# Point mutations in a minibinder against IraD

The target was the bacterial Gpw/gp25/anti-adapter protein IraD.

Target sequence: MITGMDATTGRSITGDAHLRQSIADILSTRKGTRTMRRDYGSDVPRHVDRPLNRSTIVDIVADAAIALEKWEPRIRVERVIPSRVGGRLCLDMEFTRLIDGETITLEGIAL

Starting binder sequence: QFERLLRLFQVIRRLFSEKMEDEDPEDLKKEVTKLMEKELKKERNPEVIKLLKEKAESFAKILFNLFEFNNQ

In silico complex, binder last:
Amino acid sequence: MITGMDATTGRSITGDAHLRQSIADILSTRKGTRTMRRDYGSDVPRHVDRPLNRSTIVDIVADAAIALEKWEPRIRVERVIPSRVGGRLCLDMEFTRLIDGETITLEGIAL
Amino acid sequence: QFERLLRLFQVIRRLFSEKMEDEDPEDLKKEVTKLMEKELKKERNPEVIKLLKEKAESFAKILFNLFEFNNQ
């Protein structure tokens, strides 16, 4: 489904929108919050109030990679760059879509 | 096998947390390789070994590139 209302923004194809939403949902969902799937999500939200030192950055990257390996098999994670924007933990990420090898970026995933 | 992949990620994560500040990048690469090979020896299926190695190397690369950026 293609609409003309986002032509100036270069909106990606519908499949990519669902993939991007799945990735953001996995990373922002605390494990144990889904009644029917308690292991779904990631431990990344546990770090939102921690100082963004090197140890915390390693933990965030590891937790993101672990969660996406478990719950999002359509991609390979290439980069994870944690940052703090206005006091909020944000992730910039780069992925390879496994079906065709195309690179996808997600910027400013707010947690 | 996800359990073995998870163990590989955790070993690599701990290595980066404990050694990052005073470790020569080439020595760190060698230690990552040694730990990966030690864990991979527990697996017999060549296709599983190849998959686990590729995923563990990709994870290690993410960390390596990130901390080269942070050193600037």

Every structure and every effect on binding described here came from computed models of the complex, and none was measured.

## Step 1: p.Lys55Asn

With p.Lys55Asn, in the binder's third helix, predicted affinity fell sharply. The lysine had rested against target Glu69 and formed a salt bridge with it. Asparagine is shorter and neutral, so losing that charge pair was a plausible cause, although the mutant could not be placed reliably on the target. The starting design remained the reference, the design on which the next mutation was made.

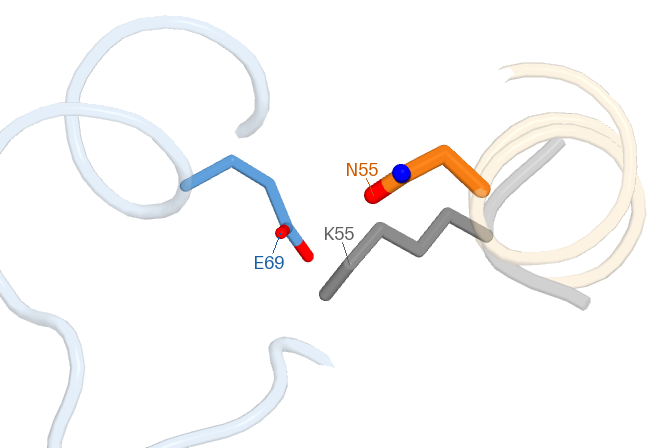
The site of p.Lys55Asn, with the old side chain in gray, the new one in orange and target Glu69 in blue. These views use one predicted model apiece and draw its polar contacts as dashes; the text goes by what most predictions agree on, which may be fewer bonds.

## Step 2: p.Ser58Asn

The mutation p.Ser58Asn, one turn along helix 3, was expected to help. Serine had only grazed target Arg76 and Val77, whereas asparagine lay against Arg76 and hydrogen-bonded to the backbone of Val77. These residues belong to a strand, and the longer amide side chain probably supplied the reach needed to engage its main chain. This design became the reference.

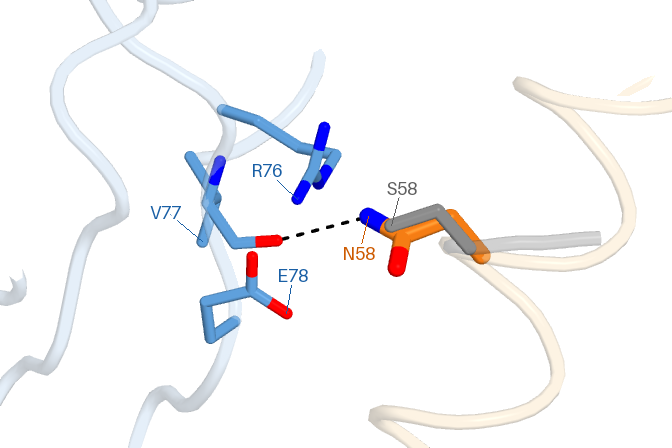
The site of p.Ser58Asn beside target Arg76, Val77 and Glu78.

## Step 3: p.Ser17Val

In helix 1, p.Ser17Val left predicted affinity about where it was. Serine had sat at the edge of contact with target Ser55, Val58 and Asp59, and valine settled against Val58. Binder Met20 gained contacts too, but binder Phe9, Phe16 and Phe59 each lost some packing. The gains and losses may have cancelled, and the mutation was not kept.

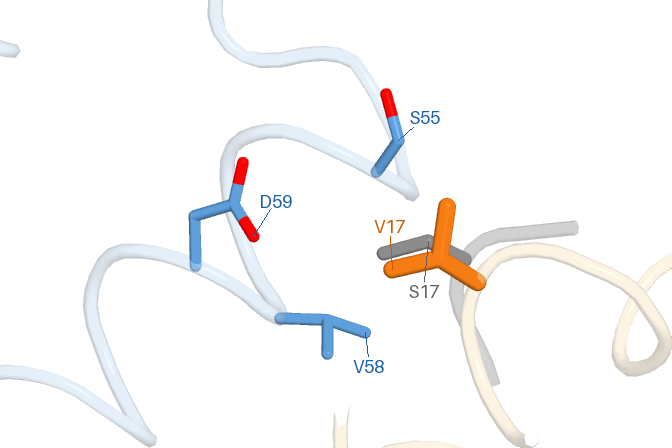
The site of p.Ser17Val with target Ser55, Val58 and Asp59.

## Step 4: p.Arg13Lys

The conservative helix 1 mutation p.Arg13Lys was predicted to be harmless, with no advantage. Arginine had leaned on target Val58 and Ala62 while pairing with both Asp59 and Asp63. Lysine preserved all of this except the salt bridge to Asp63, suggesting that a long cationic side chain sufficed here. The reference kept arginine.

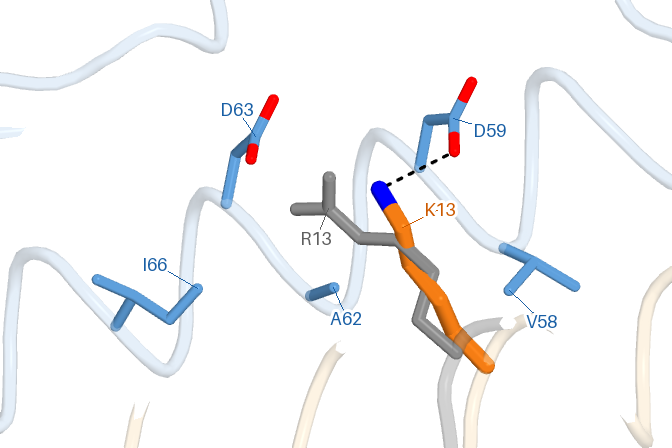
The site of p.Arg13Lys with target Val58, Asp59, Ala62, Asp63 and Ile66.

## Step 5: p.Met20Tyr

The design carrying p.Met20Tyr, farther along helix 1, was neither a better nor a poorer predicted binder. Methionine had lain against target Arg54, while the stiffer, aromatic tyrosine found no consistent partner. The methionine contact therefore seemed to contribute little in this background, and the reference was unchanged.

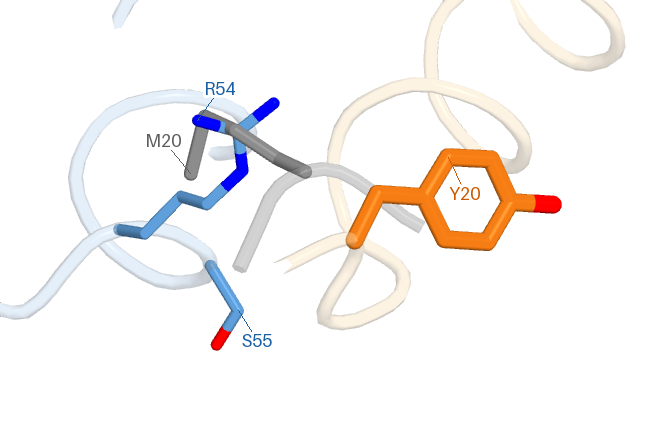
The site of p.Met20Tyr near target Arg54 and Ser55.

## Step 6: p.Glu21Pro

Predicted affinity held roughly steady with p.Glu21Pro. The helix 1 glutamate had only brushed target Arg54, and proline made no lasting contact. Proline usually disrupts a helix because it lacks a backbone amide hydrogen, but it may have been tolerated this late in helix 1. It was not carried forward.

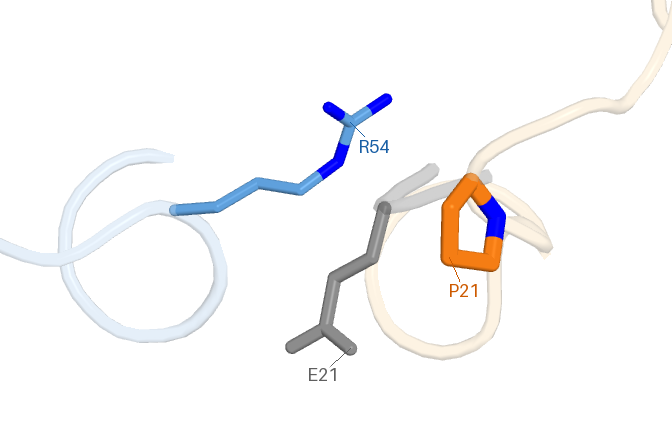
The site of p.Glu21Pro near target Arg54.

## Step 7: p.Leu5Phe

Near the start of helix 1, p.Leu5Phe gave a poorer predicted binder. Both leucine and phenylalanine rested on target Glu69, so the ring brought no new partner, and binder Phe59 lost its contact with target Val61. The extra bulk may have altered how the binder's helices were seated. Leucine was retained.

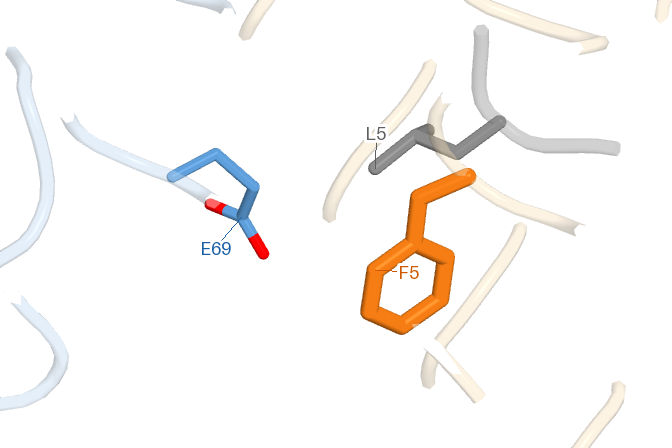
The site of p.Leu5Phe beside target Glu69.

## Step 8: p.Phe2Ile

The mutation p.Phe2Ile, also in helix 1, was expected to hurt. Phenylalanine had covered target Glu69 and Lys70, and isoleucine held on to neither. Binder Phe9, Phe16 and Phe59 also lost contact with target Ala65, Val58 and Val61, respectively, although binder Leu66 gained Val61. The cost may have come from this wider loosening of hydrophobic packing, and the mutation was dropped.

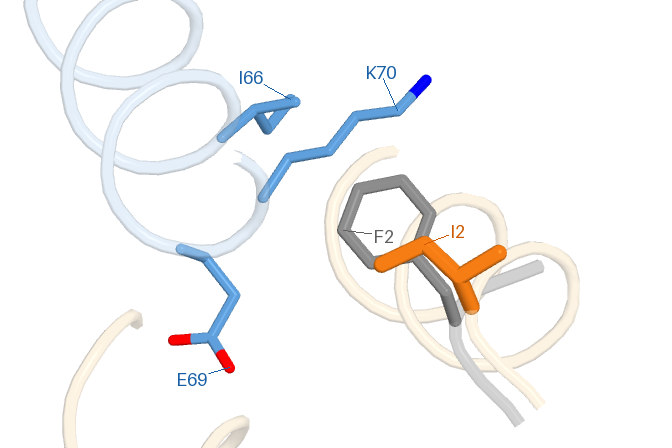
The site of p.Phe2Ile with target Ile66, Glu69 and Lys70.

## Step 9: p.Phe59Arg

In helix 3, p.Phe59Arg was predicted to be very harmful. The ring had sat on target Val61, Ala62 and Ala65, a patch of small nonpolar side chains along one helix face. The mutant had no dependable docked position, so its contacts could not be read. Most likely the patch offered nothing to compensate for burying a charge. Phenylalanine stayed.

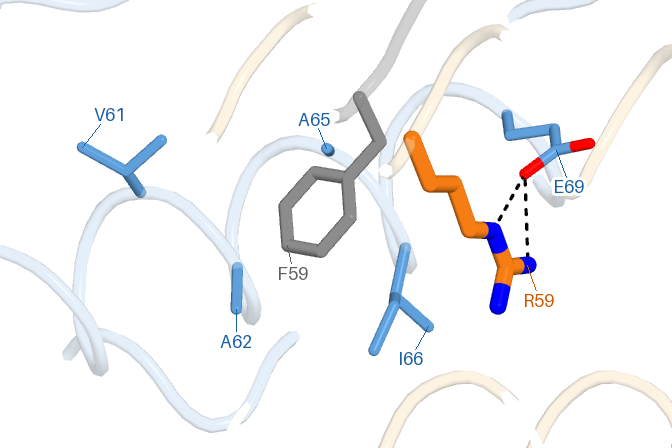
The site of p.Phe59Arg with target Val61, Ala62, Ala65, Ile66 and Glu69.

## Step 10: p.Asn70Leu

Predicted affinity rose with p.Asn70Leu, near the end of helix 3. Asparagine had made no stable contact, but leucine nestled against target Arg54 and Ile57, and its backbone hydrogen-bonded to Arg54. Binder Met20 and Leu66 gained packing, while binder Phe9, Arg13 and Phe16 lost some. A nonpolar side chain plausibly suited the target's isoleucine and the aliphatic stem of its arginine. Leu70 joined Asn58 in the reference.

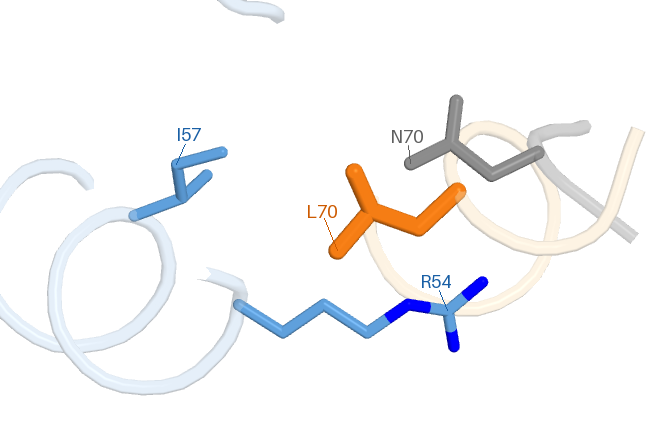
The site of p.Asn70Leu beside target Arg54 and Ile57.

## Step 11: p.Phe69Ser

The neighboring mutation p.Phe69Ser produced a poorer predicted binder. Phenylalanine had lain across Ile81 and Pro82 of the target strand, whereas the small, polar serine engaged nothing steadily. Binder Ile62 and Leu66 also let go of target Val80 and Pro82, respectively, so the ring probably helped hold helix 3 against this hydrophobic stretch. The mutation was discarded.

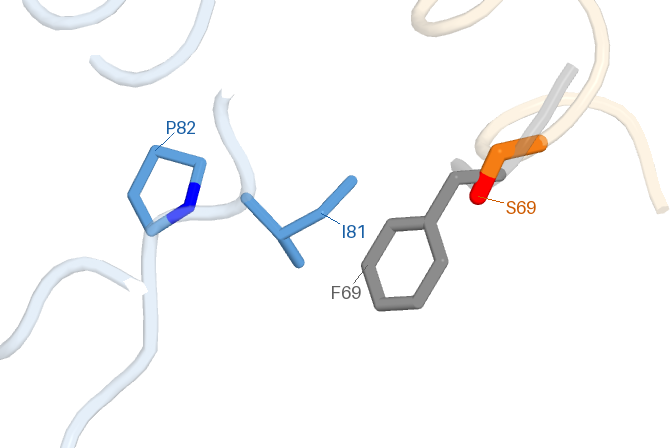
The site of p.Phe69Ser with target Ile81 and Pro82.

## Step 12: p.Ser17Lys

Back in helix 1, p.Ser17Lys was predicted to be helpful. Where serine had scarcely reached target Ser55, Val58 and Asp59, lysine packed against them, adding a hydrogen bond to Ser55 and a salt bridge to Asp59. Binder Phe16 also regained target Val58. Valine had added packing here without benefit, albeit in an earlier reference, so length and positive charge were the likely advantages. Lys17 was carried forward.

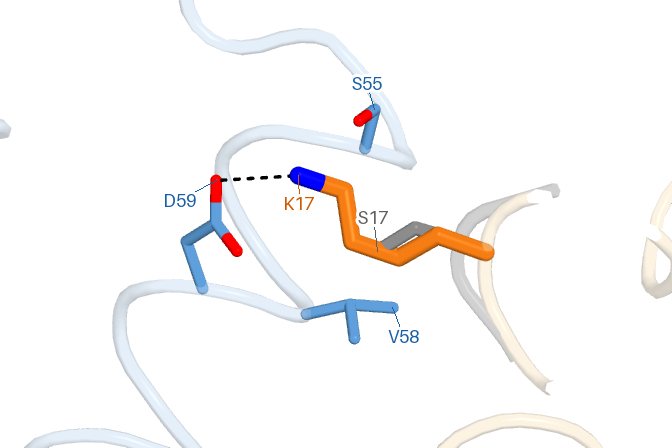
The site of p.Ser17Lys with target Ser55, Val58 and Asp59.

## Step 13: p.Leu63Trp

Predicted affinity fell steeply with p.Leu63Trp in helix 3. Leucine had made only glancing contact with target Val58, Val61 and Ala62, and tryptophan pressed against them. However, binder Lys17 lost its hydrogen bond and packing with target Ser55, and binder Glu21 lost the salt bridge it made to target Arg54 in this reference. The large indole may have acted as a wedge, gaining local contact at the expense of polar pairs nearby. Leucine was kept.

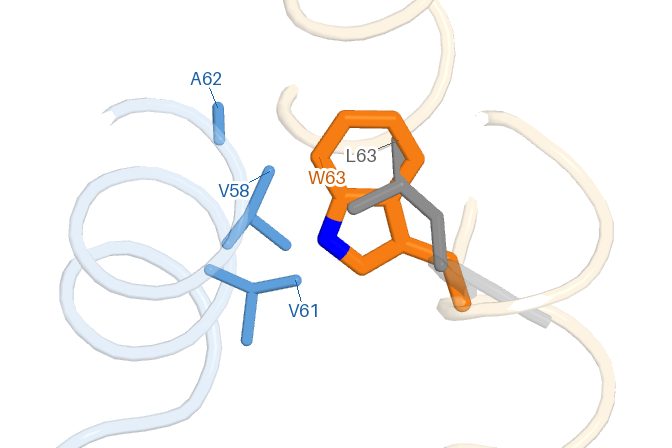
The site of p.Leu63Trp with target Val58, Val61 and Ala62.

## Step 14: p.Phe2Gln

At the start of helix 1, p.Phe2Gln was predicted to be harmless. Glutamine gave up the ring's packing on target Glu69 and Lys70 and merely skimmed Lys70, while binder Phe59 and Leu63 picked up target Ile66 and Ala62, respectively. The ring thus appeared dispensable. The earlier penalty for isoleucine more likely reflected its branched shape or the packing lost elsewhere, though the backgrounds differed. The reference kept Phe2.

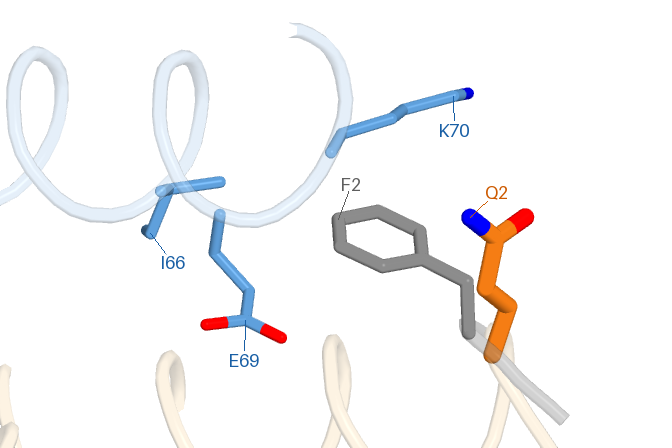
The site of p.Phe2Gln with target Ile66, Glu69 and Lys70.

## Step 15: p.Asn71Val

At the tip of helix 3, p.Asn71Val was expected to hurt. Asparagine had hydrogen-bonded to target Arg54, which valine, with no polar group in its side chain, only grazed. The salt bridge between binder Lys61 and target Glu78 also disappeared, as did some packing by binder Phe16 and Ile62. The missing hydrogen bond was a likely contributor, and asparagine stayed.

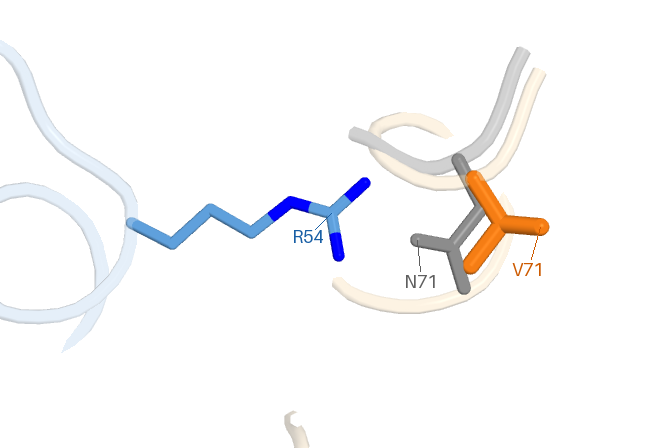
The site of p.Asn71Val beside target Arg54.

## Step 16: p.Asn71Tyr

At the same position, p.Asn71Tyr gave a far poorer predicted binder. Despite its hydroxyl, tyrosine did not replace the hydrogen bond to target Arg54 or make any persistent contact. Binder Phe16, Ile62 and Leu66 also came away from target Val58, Val80 and Pro82, respectively, suggesting that the ring was hard to accommodate without shifting the binder. The reference stood.

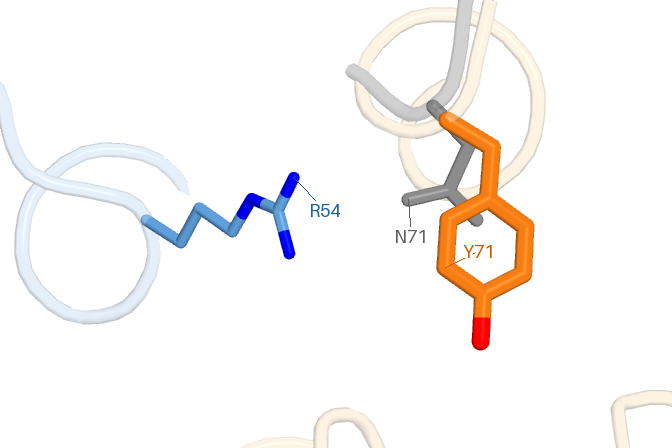
The site of p.Asn71Tyr with target Arg54.

## Step 17: p.Leu70Gly

The helix 3 mutation p.Leu70Gly was predicted to be harmful. Glycine lost both the packing on target Ile57 and the backbone hydrogen bond to target Arg54. Some packing appeared elsewhere, but binder Lys17 and Lys61 lost their polar links to target Ser55 and Glu78. Besides removing the side chain, glycine may have frayed the helix end, which would explain the loss of a main-chain bond. Leucine remained.

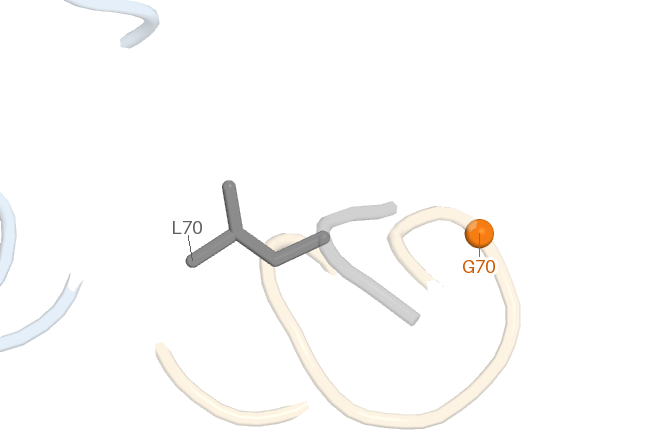
The site of p.Leu70Gly, with the old binder superimposed on the new pose and no target residue near enough to draw.

## Step 18: p.Asn71Gln

Predicted affinity fell with p.Asn71Gln. Glutamine carries the same amide as asparagine, one methylene farther out, yet the hydrogen bond to target Arg54 gave way to a faint touch, and binder Glu21 lost its salt bridge to that arginine. Together with valine and tyrosine, this suggested that the position needed a polar group at just the right distance. The mutation was not adopted.

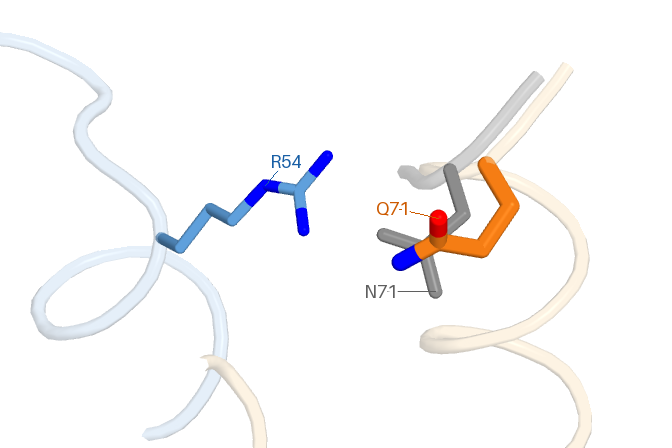
The site of p.Asn71Gln beside target Arg54.

## The design with p.Ser17Lys, p.Ser58Asn and p.Asn70Leu

The best design was the reference established in step 12, carrying p.Ser17Lys, p.Ser58Asn and p.Asn70Leu. It was a far better predicted binder than the starting design, and its interface was modelled with confidence.

Final binder sequence: QFERLLRLFQVIRRLFKEKMEDEDPEDLKKEVTKLMEKELKKERNPEVIKLLKEKAENFAKILFNLFEFLNQ

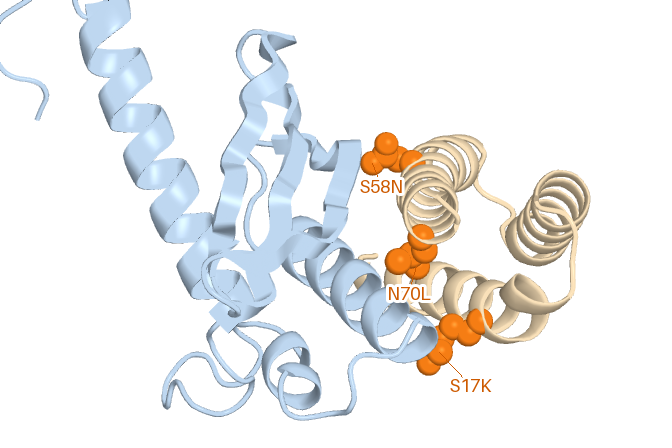
The whole final complex, with the target in pale blue, the binder in pale orange and the side chains that differ from the start as orange spheres.

## What the predictions favored against IraD

The predictions favored a hydrophobic face on binder helix 3. Its Phe59 covered target Ala62 and Ala65, its Ile62 and Phe69 lay on the target strand, and its Leu66 and Leu70 met target Ile57. From helix 1, binder Leu6 and Phe9 added packing on target Ile66, though neither was mutated.

Around this face, the models favored polar side chains of suitable charge and reach. These were long cationic residues at binder positions 13 and 17 facing target Asp59, lysine at binder position 55 facing target Glu69, and asparagines at binder positions 58 and 71 for the target's Val77 backbone and Arg54. Each retained mutation turned a position with little or no contact into one that both packed and hydrogen-bonded, while binder positions 20 and 21 tolerated the changes tried.

On the binder, the predictions argued against a charge at position 59, larger aromatics at 5 and 63, isoleucine at 2, small residues at 69 and 70, shortening and neutralizing Lys55, and every replacement tried for Asn71.